# Reading a nanobody interface on a ciliate ACB domain

The starting design is a 120-residue nanobody that sits across a largely helical face of an ACB domain-containing protein from Ciliophora.

Target sequence: MTIEEKFNKALNFIKEPPKGHPPVELTNQQKLTFYALFQQAKQGQCKGSQPSRLKIIERAKYDAWKALGNLSKEDSMNKYITELTKIAPNWDLPQPKL

Starting design: EVQLLESGGGLVQPGGSLRLSCAASGFTISDEFLSWVRQAPGKGPEWVSAIYTFRGPTDYADSVKGRFTISRDNSKNTLYLQMNSLRAEDTAVYYCAKYDLDKDDHPAYRGQGTLVTVSS

Residues are numbered sequentially along each chain, without an antibody scheme. The binder's CDR1 meets target T27, N28 and Q29, while CDR2 and the neighbouring framework lie against target R53 and I56. CDR3 reaches target K31 and L32 and the stretch from K55 to K61. All structures and binding outcomes here are computational estimates, and none has been measured.

Every change is in the binder and is made on the current lead, the best design so far.

## 1. D31H

True or false: D31H would cost the binder some binding. True, predicted binding is lost. In CDR1, D31 hydrogen-bonds to the backbone of target N28 and Q29, where a helix begins. Aspartate suits such exposed backbone NH groups, and histidine probably cannot stand in, though the variant has no reliable pose to inspect.

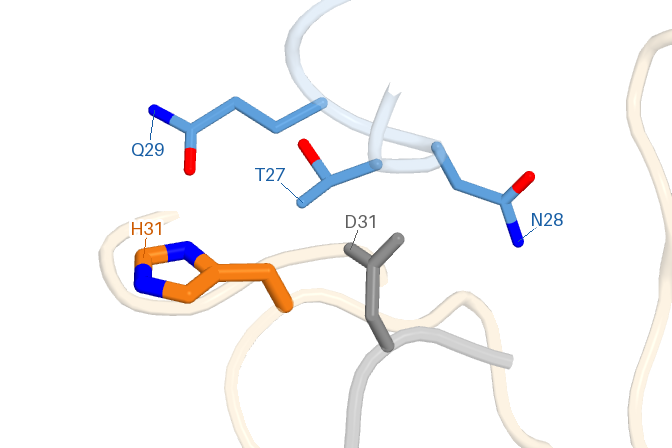
D31H beside target T27, N28 and Q29, with the old side chain gray, the new one orange and target residues blue. These views use one predicted model apiece and draw its polar contacts as dashes; a bond that most other predictions lack is treated as absent in the text.

## 2. S35L and D100W

Would S35L with D100W be a step backward? Yes, modelled binding worsens. S35 in CDR1 has no lasting target contact, and D100 in CDR3 only grazes target I57. The larger side chains may disturb the binder's loops, but the variant cannot be placed with confidence.

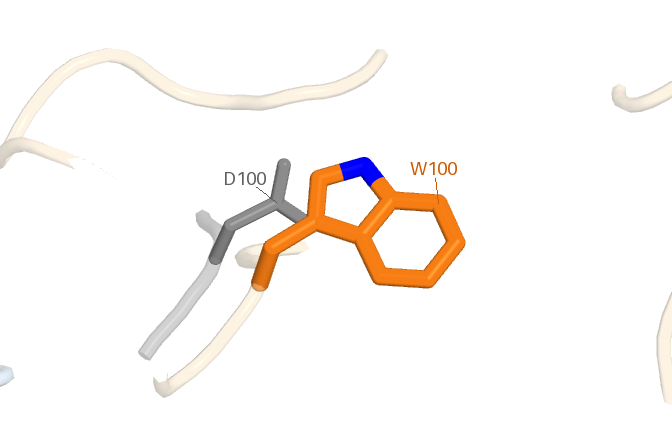
D100W, with no target residue near enough to draw.

## 3. L101Y

What is the predicted effect of L101Y? Positive, and this becomes the current lead. The CDR3 tyrosine keeps leucine's packing against target K31, L32 and K61 while giving up I57. Its broad ring plausibly fits well against the lysines' long hydrocarbon stems.

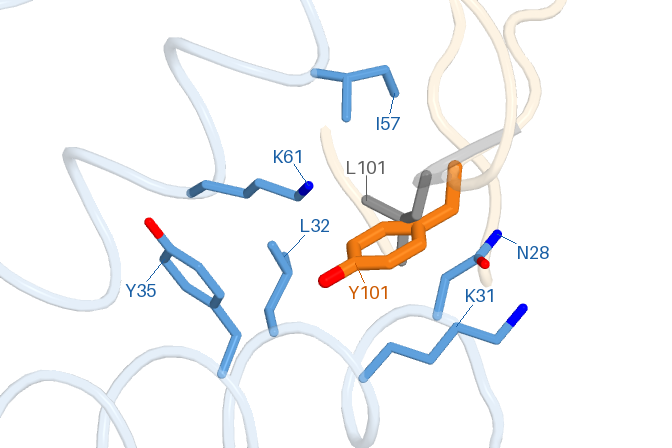
L101Y among target K31, L32, I57 and K61.

## 4. Y52R and D104G

Is binding enhanced by Y52R with D104G? Yes, it is predicted to be, and both carry forward. In CDR2, arginine preserves tyrosine's contacts with target I56 and A60. It adds a salt bridge to target D63 and a hydrogen bond to the backbone of target R59, despite that residue's like charge. In CDR3, D104 has no steady partner and glycine just brushes target I57. Either change could supply the gain.

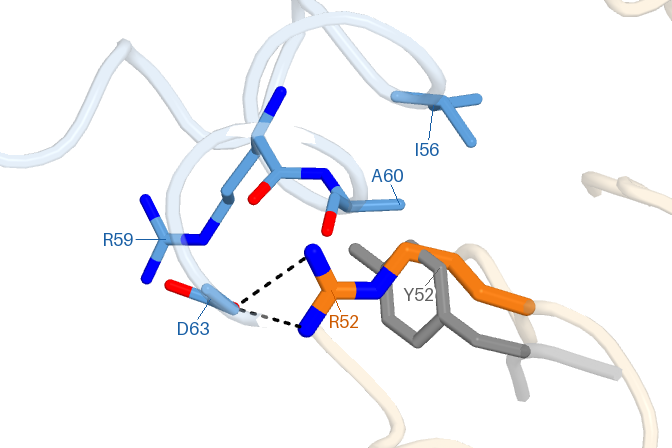
Y52R beside target I56, R59, A60 and D63.

## 5. F33L and D105S

True or false: F33L with D105S would cost binding. True, the computed loss is large. In the current lead, F33 spans target N28, L32, I56, I57 and A60, while D105 hydrogen-bonds to the target backbone from I56 to E58, another helix start. No dependable pose emerges, but shrinking both side chains may loosen two anchors at once.

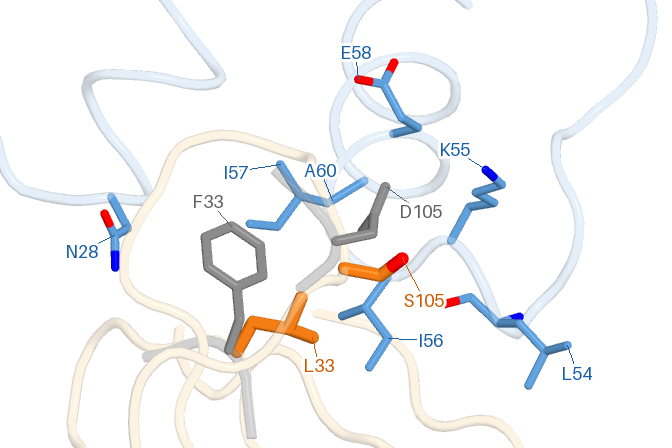
F33L and D105S laid onto the earlier design's pose, near target N28, I56, I57, E58 and A60.

## 6. F33M

Would F33M be a step backward? Yes, expected binding worsens. Methionine still reaches target N28, I57 and A60 but misses L32 and I56, and binder D31 loses its hold on target N28. A flexible chain seems to fill this hydrophobic patch less well than a flat ring.

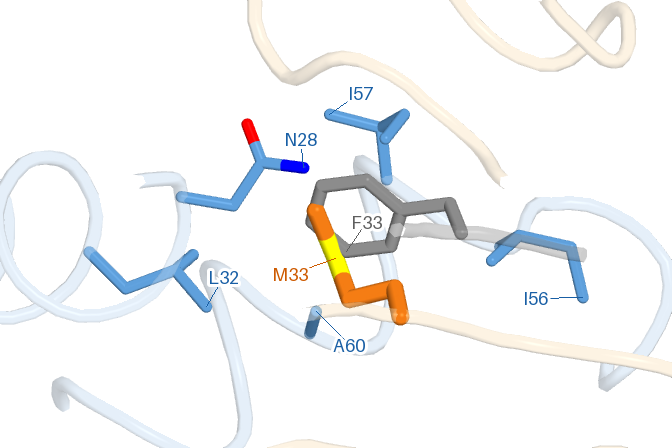
F33M against target N28, L32, I56, I57 and A60.

## 7. P57I and Y101H

What do P57I and Y101H do to predicted binding? Little, so the current lead stays. Histidine covers the same target residues as tyrosine, K31, L32 and K61, suggesting that another ring can serve. Binder position 57, in CDR2, makes no steady contact before or after.

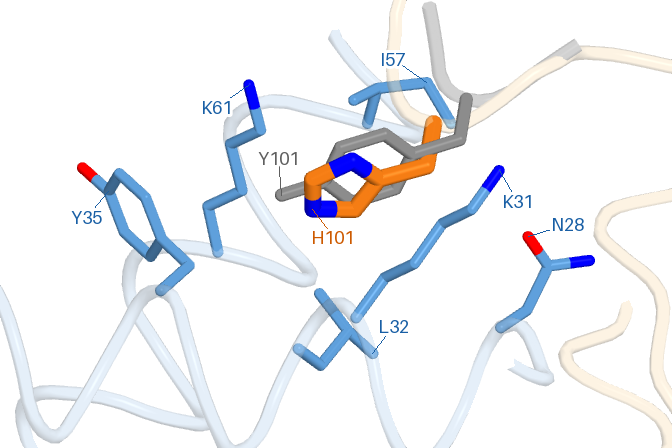
Y101H beside target K31, L32 and K61.

## 8. R52G and Y101I

Do R52G and Y101I enhance binding? No, it is diminished in the prediction. Glycine forfeits all of arginine's contacts, including the bridge to target D63. Isoleucine keeps target K31 and L32 but trades K61 for N28 and I57. The two effects cannot be separated here.

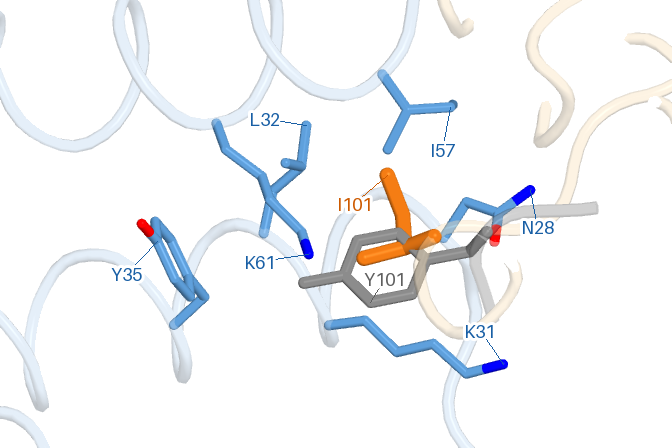
Y101I among target N28, K31, L32, I57 and K61.

## 9. T53S

True or false: T53S would cost binding. False; modelled binding is retained, and the current lead is unchanged. Serine keeps this CDR2 position's hydrogen bond to target Q29 and loses its packing on target N28, so threonine's methyl group appears dispensable.

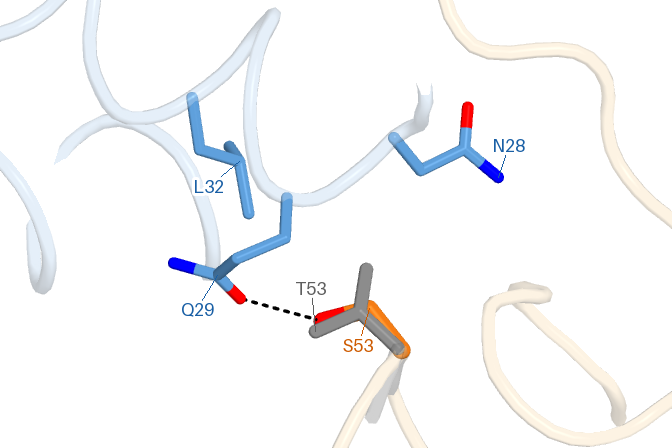
T53S near target N28, Q29 and L32.

## 10. D31S

Would D31S set the binder back? Yes, computed binding worsens. Serine touches target T27 and makes a backbone-to-backbone hydrogen bond with target Q29, but aspartate's bonds to target N28 disappear. Together with D31H, this suggests that the helix start prefers a carboxylate to a merely polar group.

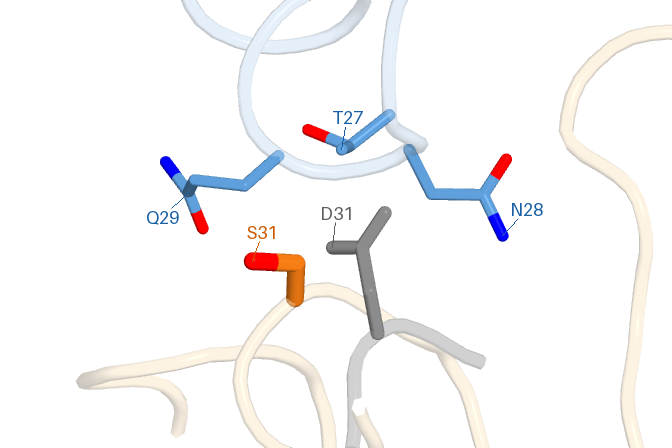
D31S beside target T27, N28 and Q29.

## 11. R55N

What is the expected effect of R55N? Positive, and it joins the current lead. Neither residue at this CDR2 position steadily touches the target, so direct contacts do not explain the gain. The loop may settle differently: binder F54 now rests on target N28 and Q29, while binder T53 lets go of them.

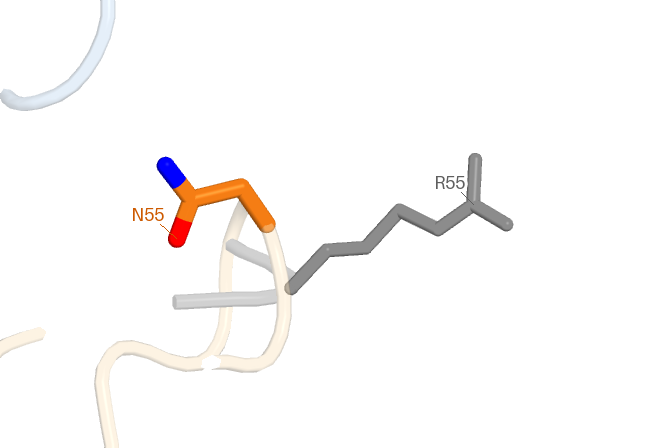
R55N, with no target residue close enough to show.

## 12. F33M and G104Y

Is binding enhanced by F33M with G104Y? No, predicted binding falls sharply. Methionine retains only target N28 and I57, losing L32, I56 and A60. Tyrosine, like glycine, merely skims target I57. F33M is already unfavorable alone, and the bulky tyrosine may add to the cost.

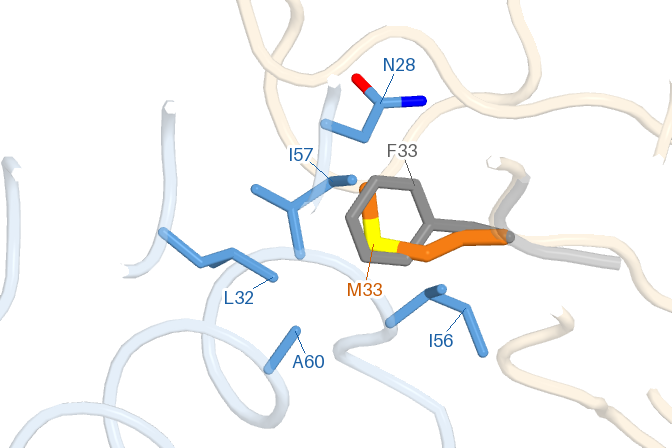
F33M with target N28, L32, I56, I57 and A60.

## 13. R52K and G104F

True or false: R52K with G104F would cost binding. True, the model predicts a loss. Lysine keeps the positive charge but scarcely reaches target A60 and D63, and the salt bridge is gone. Phenylalanine finds no steady partner, where glycine grazes target I57. Either change may be responsible.

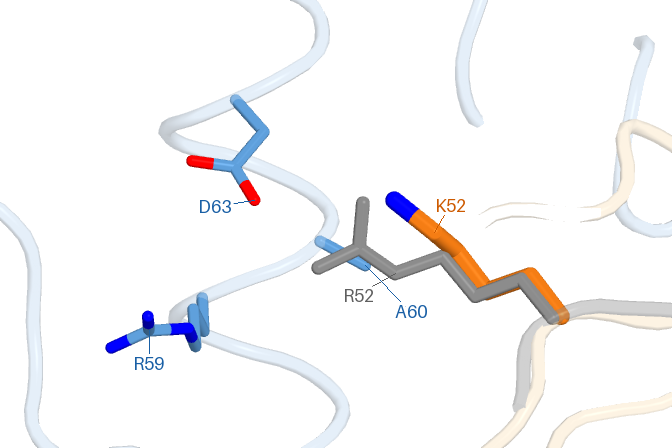
R52K near target R59, A60 and D63.

## 14. G104H

Would G104H be a step backward? No, the prediction is more like standing still, and glycine stays. Histidine adds only glancing contact with target E58 and K61 to that with I57. This position apparently tolerates some bulk without profiting from it.

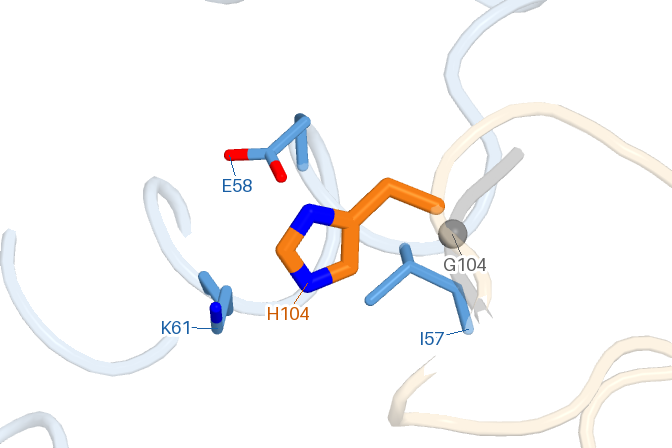
G104H beside target I57, E58 and K61.

## 15. P57Y and D59E

What is the computed effect of P57Y with D59E? Positive, and both enter the current lead. In CDR2, glutamate keeps aspartate's packing on target R53 and salt bridge to target R59, and now also packs against the latter, perhaps through its longer reach. Tyrosine lightly touches target Q50, R59 and D63, where proline has no steady contact. Neither change can take sole credit.

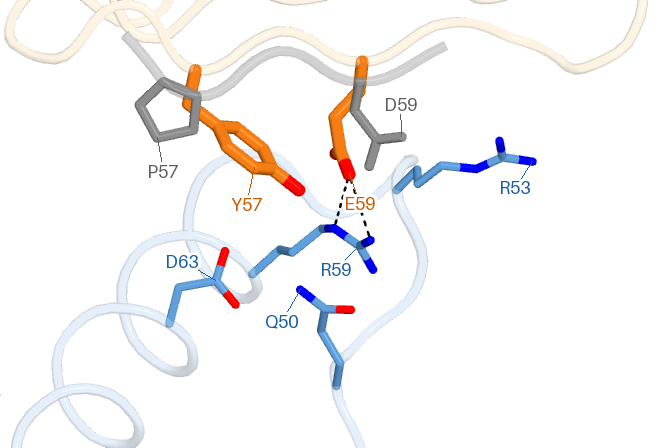
P57Y and D59E near target Q50, R53, R59 and D63.

## 16. E59R and D102F

Do E59R and D102F enhance binding? No, expected binding is greatly diminished. The current lead pairs binder E59 with target R59 and binder D102 with target K31. The variant removes both acids and puts a positive charge near two target arginines. Repulsion is plausible, although there is no trustworthy pose to confirm it.

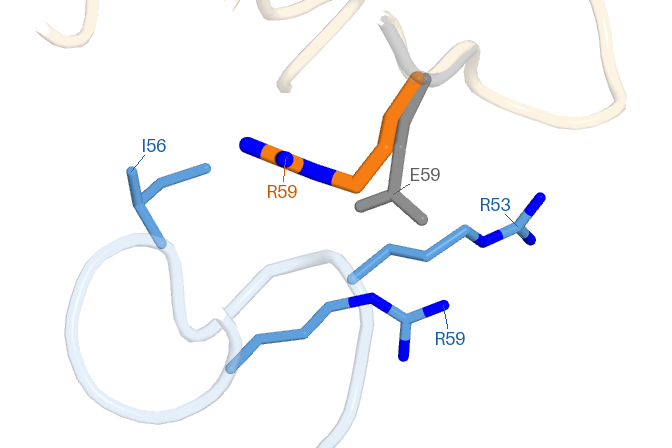
E59R laid onto the earlier design's pose, beside target R53, I56 and R59.

## 17. R52I

True or false: R52I would cost binding. False; predicted binding is retained, and the current lead keeps arginine. Isoleucine gives up target A60 and the bridge to D63 but packs on target I56, while binder Y57 gains a hydrogen bond to target R59. These contacts may compensate, so the bridge looks replaceable in this setting.

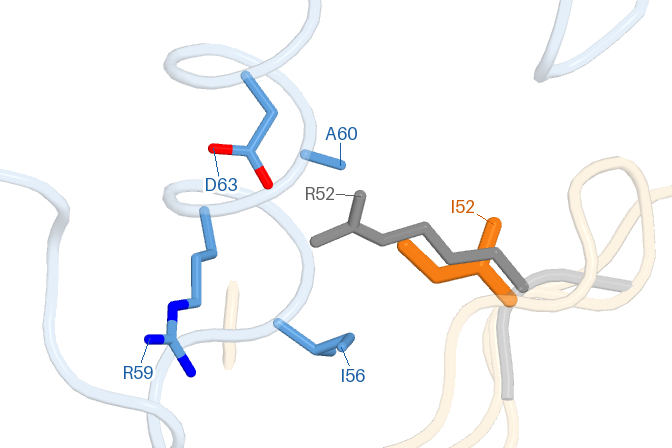
R52I among target I56, R59, A60 and D63.

## What this target wants from a binder

The best design overall is variant 15: EVQLLESGGGLVQPGGSLRLSCAASGFTISDEFLSWVRQAPGKGPEWVSAIRTFNGYTEYADSVKGRFTISRDNSKNTLYLQMNSLRAEDTAVYYCAKYDYDKGDHPAYRGQGTLVTVSS

It carries Y52R, R55N, P57Y, D59E, L101Y and D104G. Its interface is confidently modelled, and its predicted binding is far better than that of the starting design.

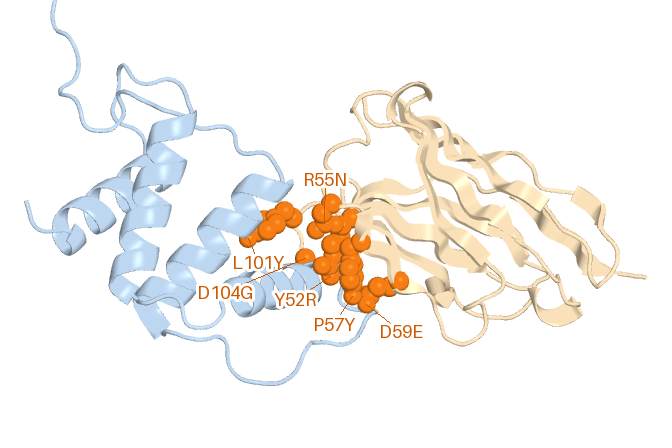
The whole final complex, with the target pale blue, the binder pale orange and side chains that differ from the start as orange spheres.

The predictions favor an aspartate at each of two target helix starts: binder D31 at target N28 and Q29, and binder D105 at target I56 to E58. The evidence is firmer for D31, since D105 is changed only alongside F33. Between them, phenylalanine at binder position 33 covers the hydrophobic patch of target L32, I56, I57 and A60. A ring at binder position 101, with tyrosine the best supported, suits target K31, L32 and K61.

Around this core, the predictions favor acids facing the target's basic residues, with binder E59 near target R53 and R59 and binder D102 near target K31. Binder position 52 accepts either arginine reaching target D63 or isoleucine resting on target I56, and position 55 does better with asparagine than arginine.

They argue against histidine or serine at binder position 31 and against losing the ring at 33. On the evidence of paired changes, they also discourage stripping the contacts from position 52 or replacing the acids that face the target's positive charges.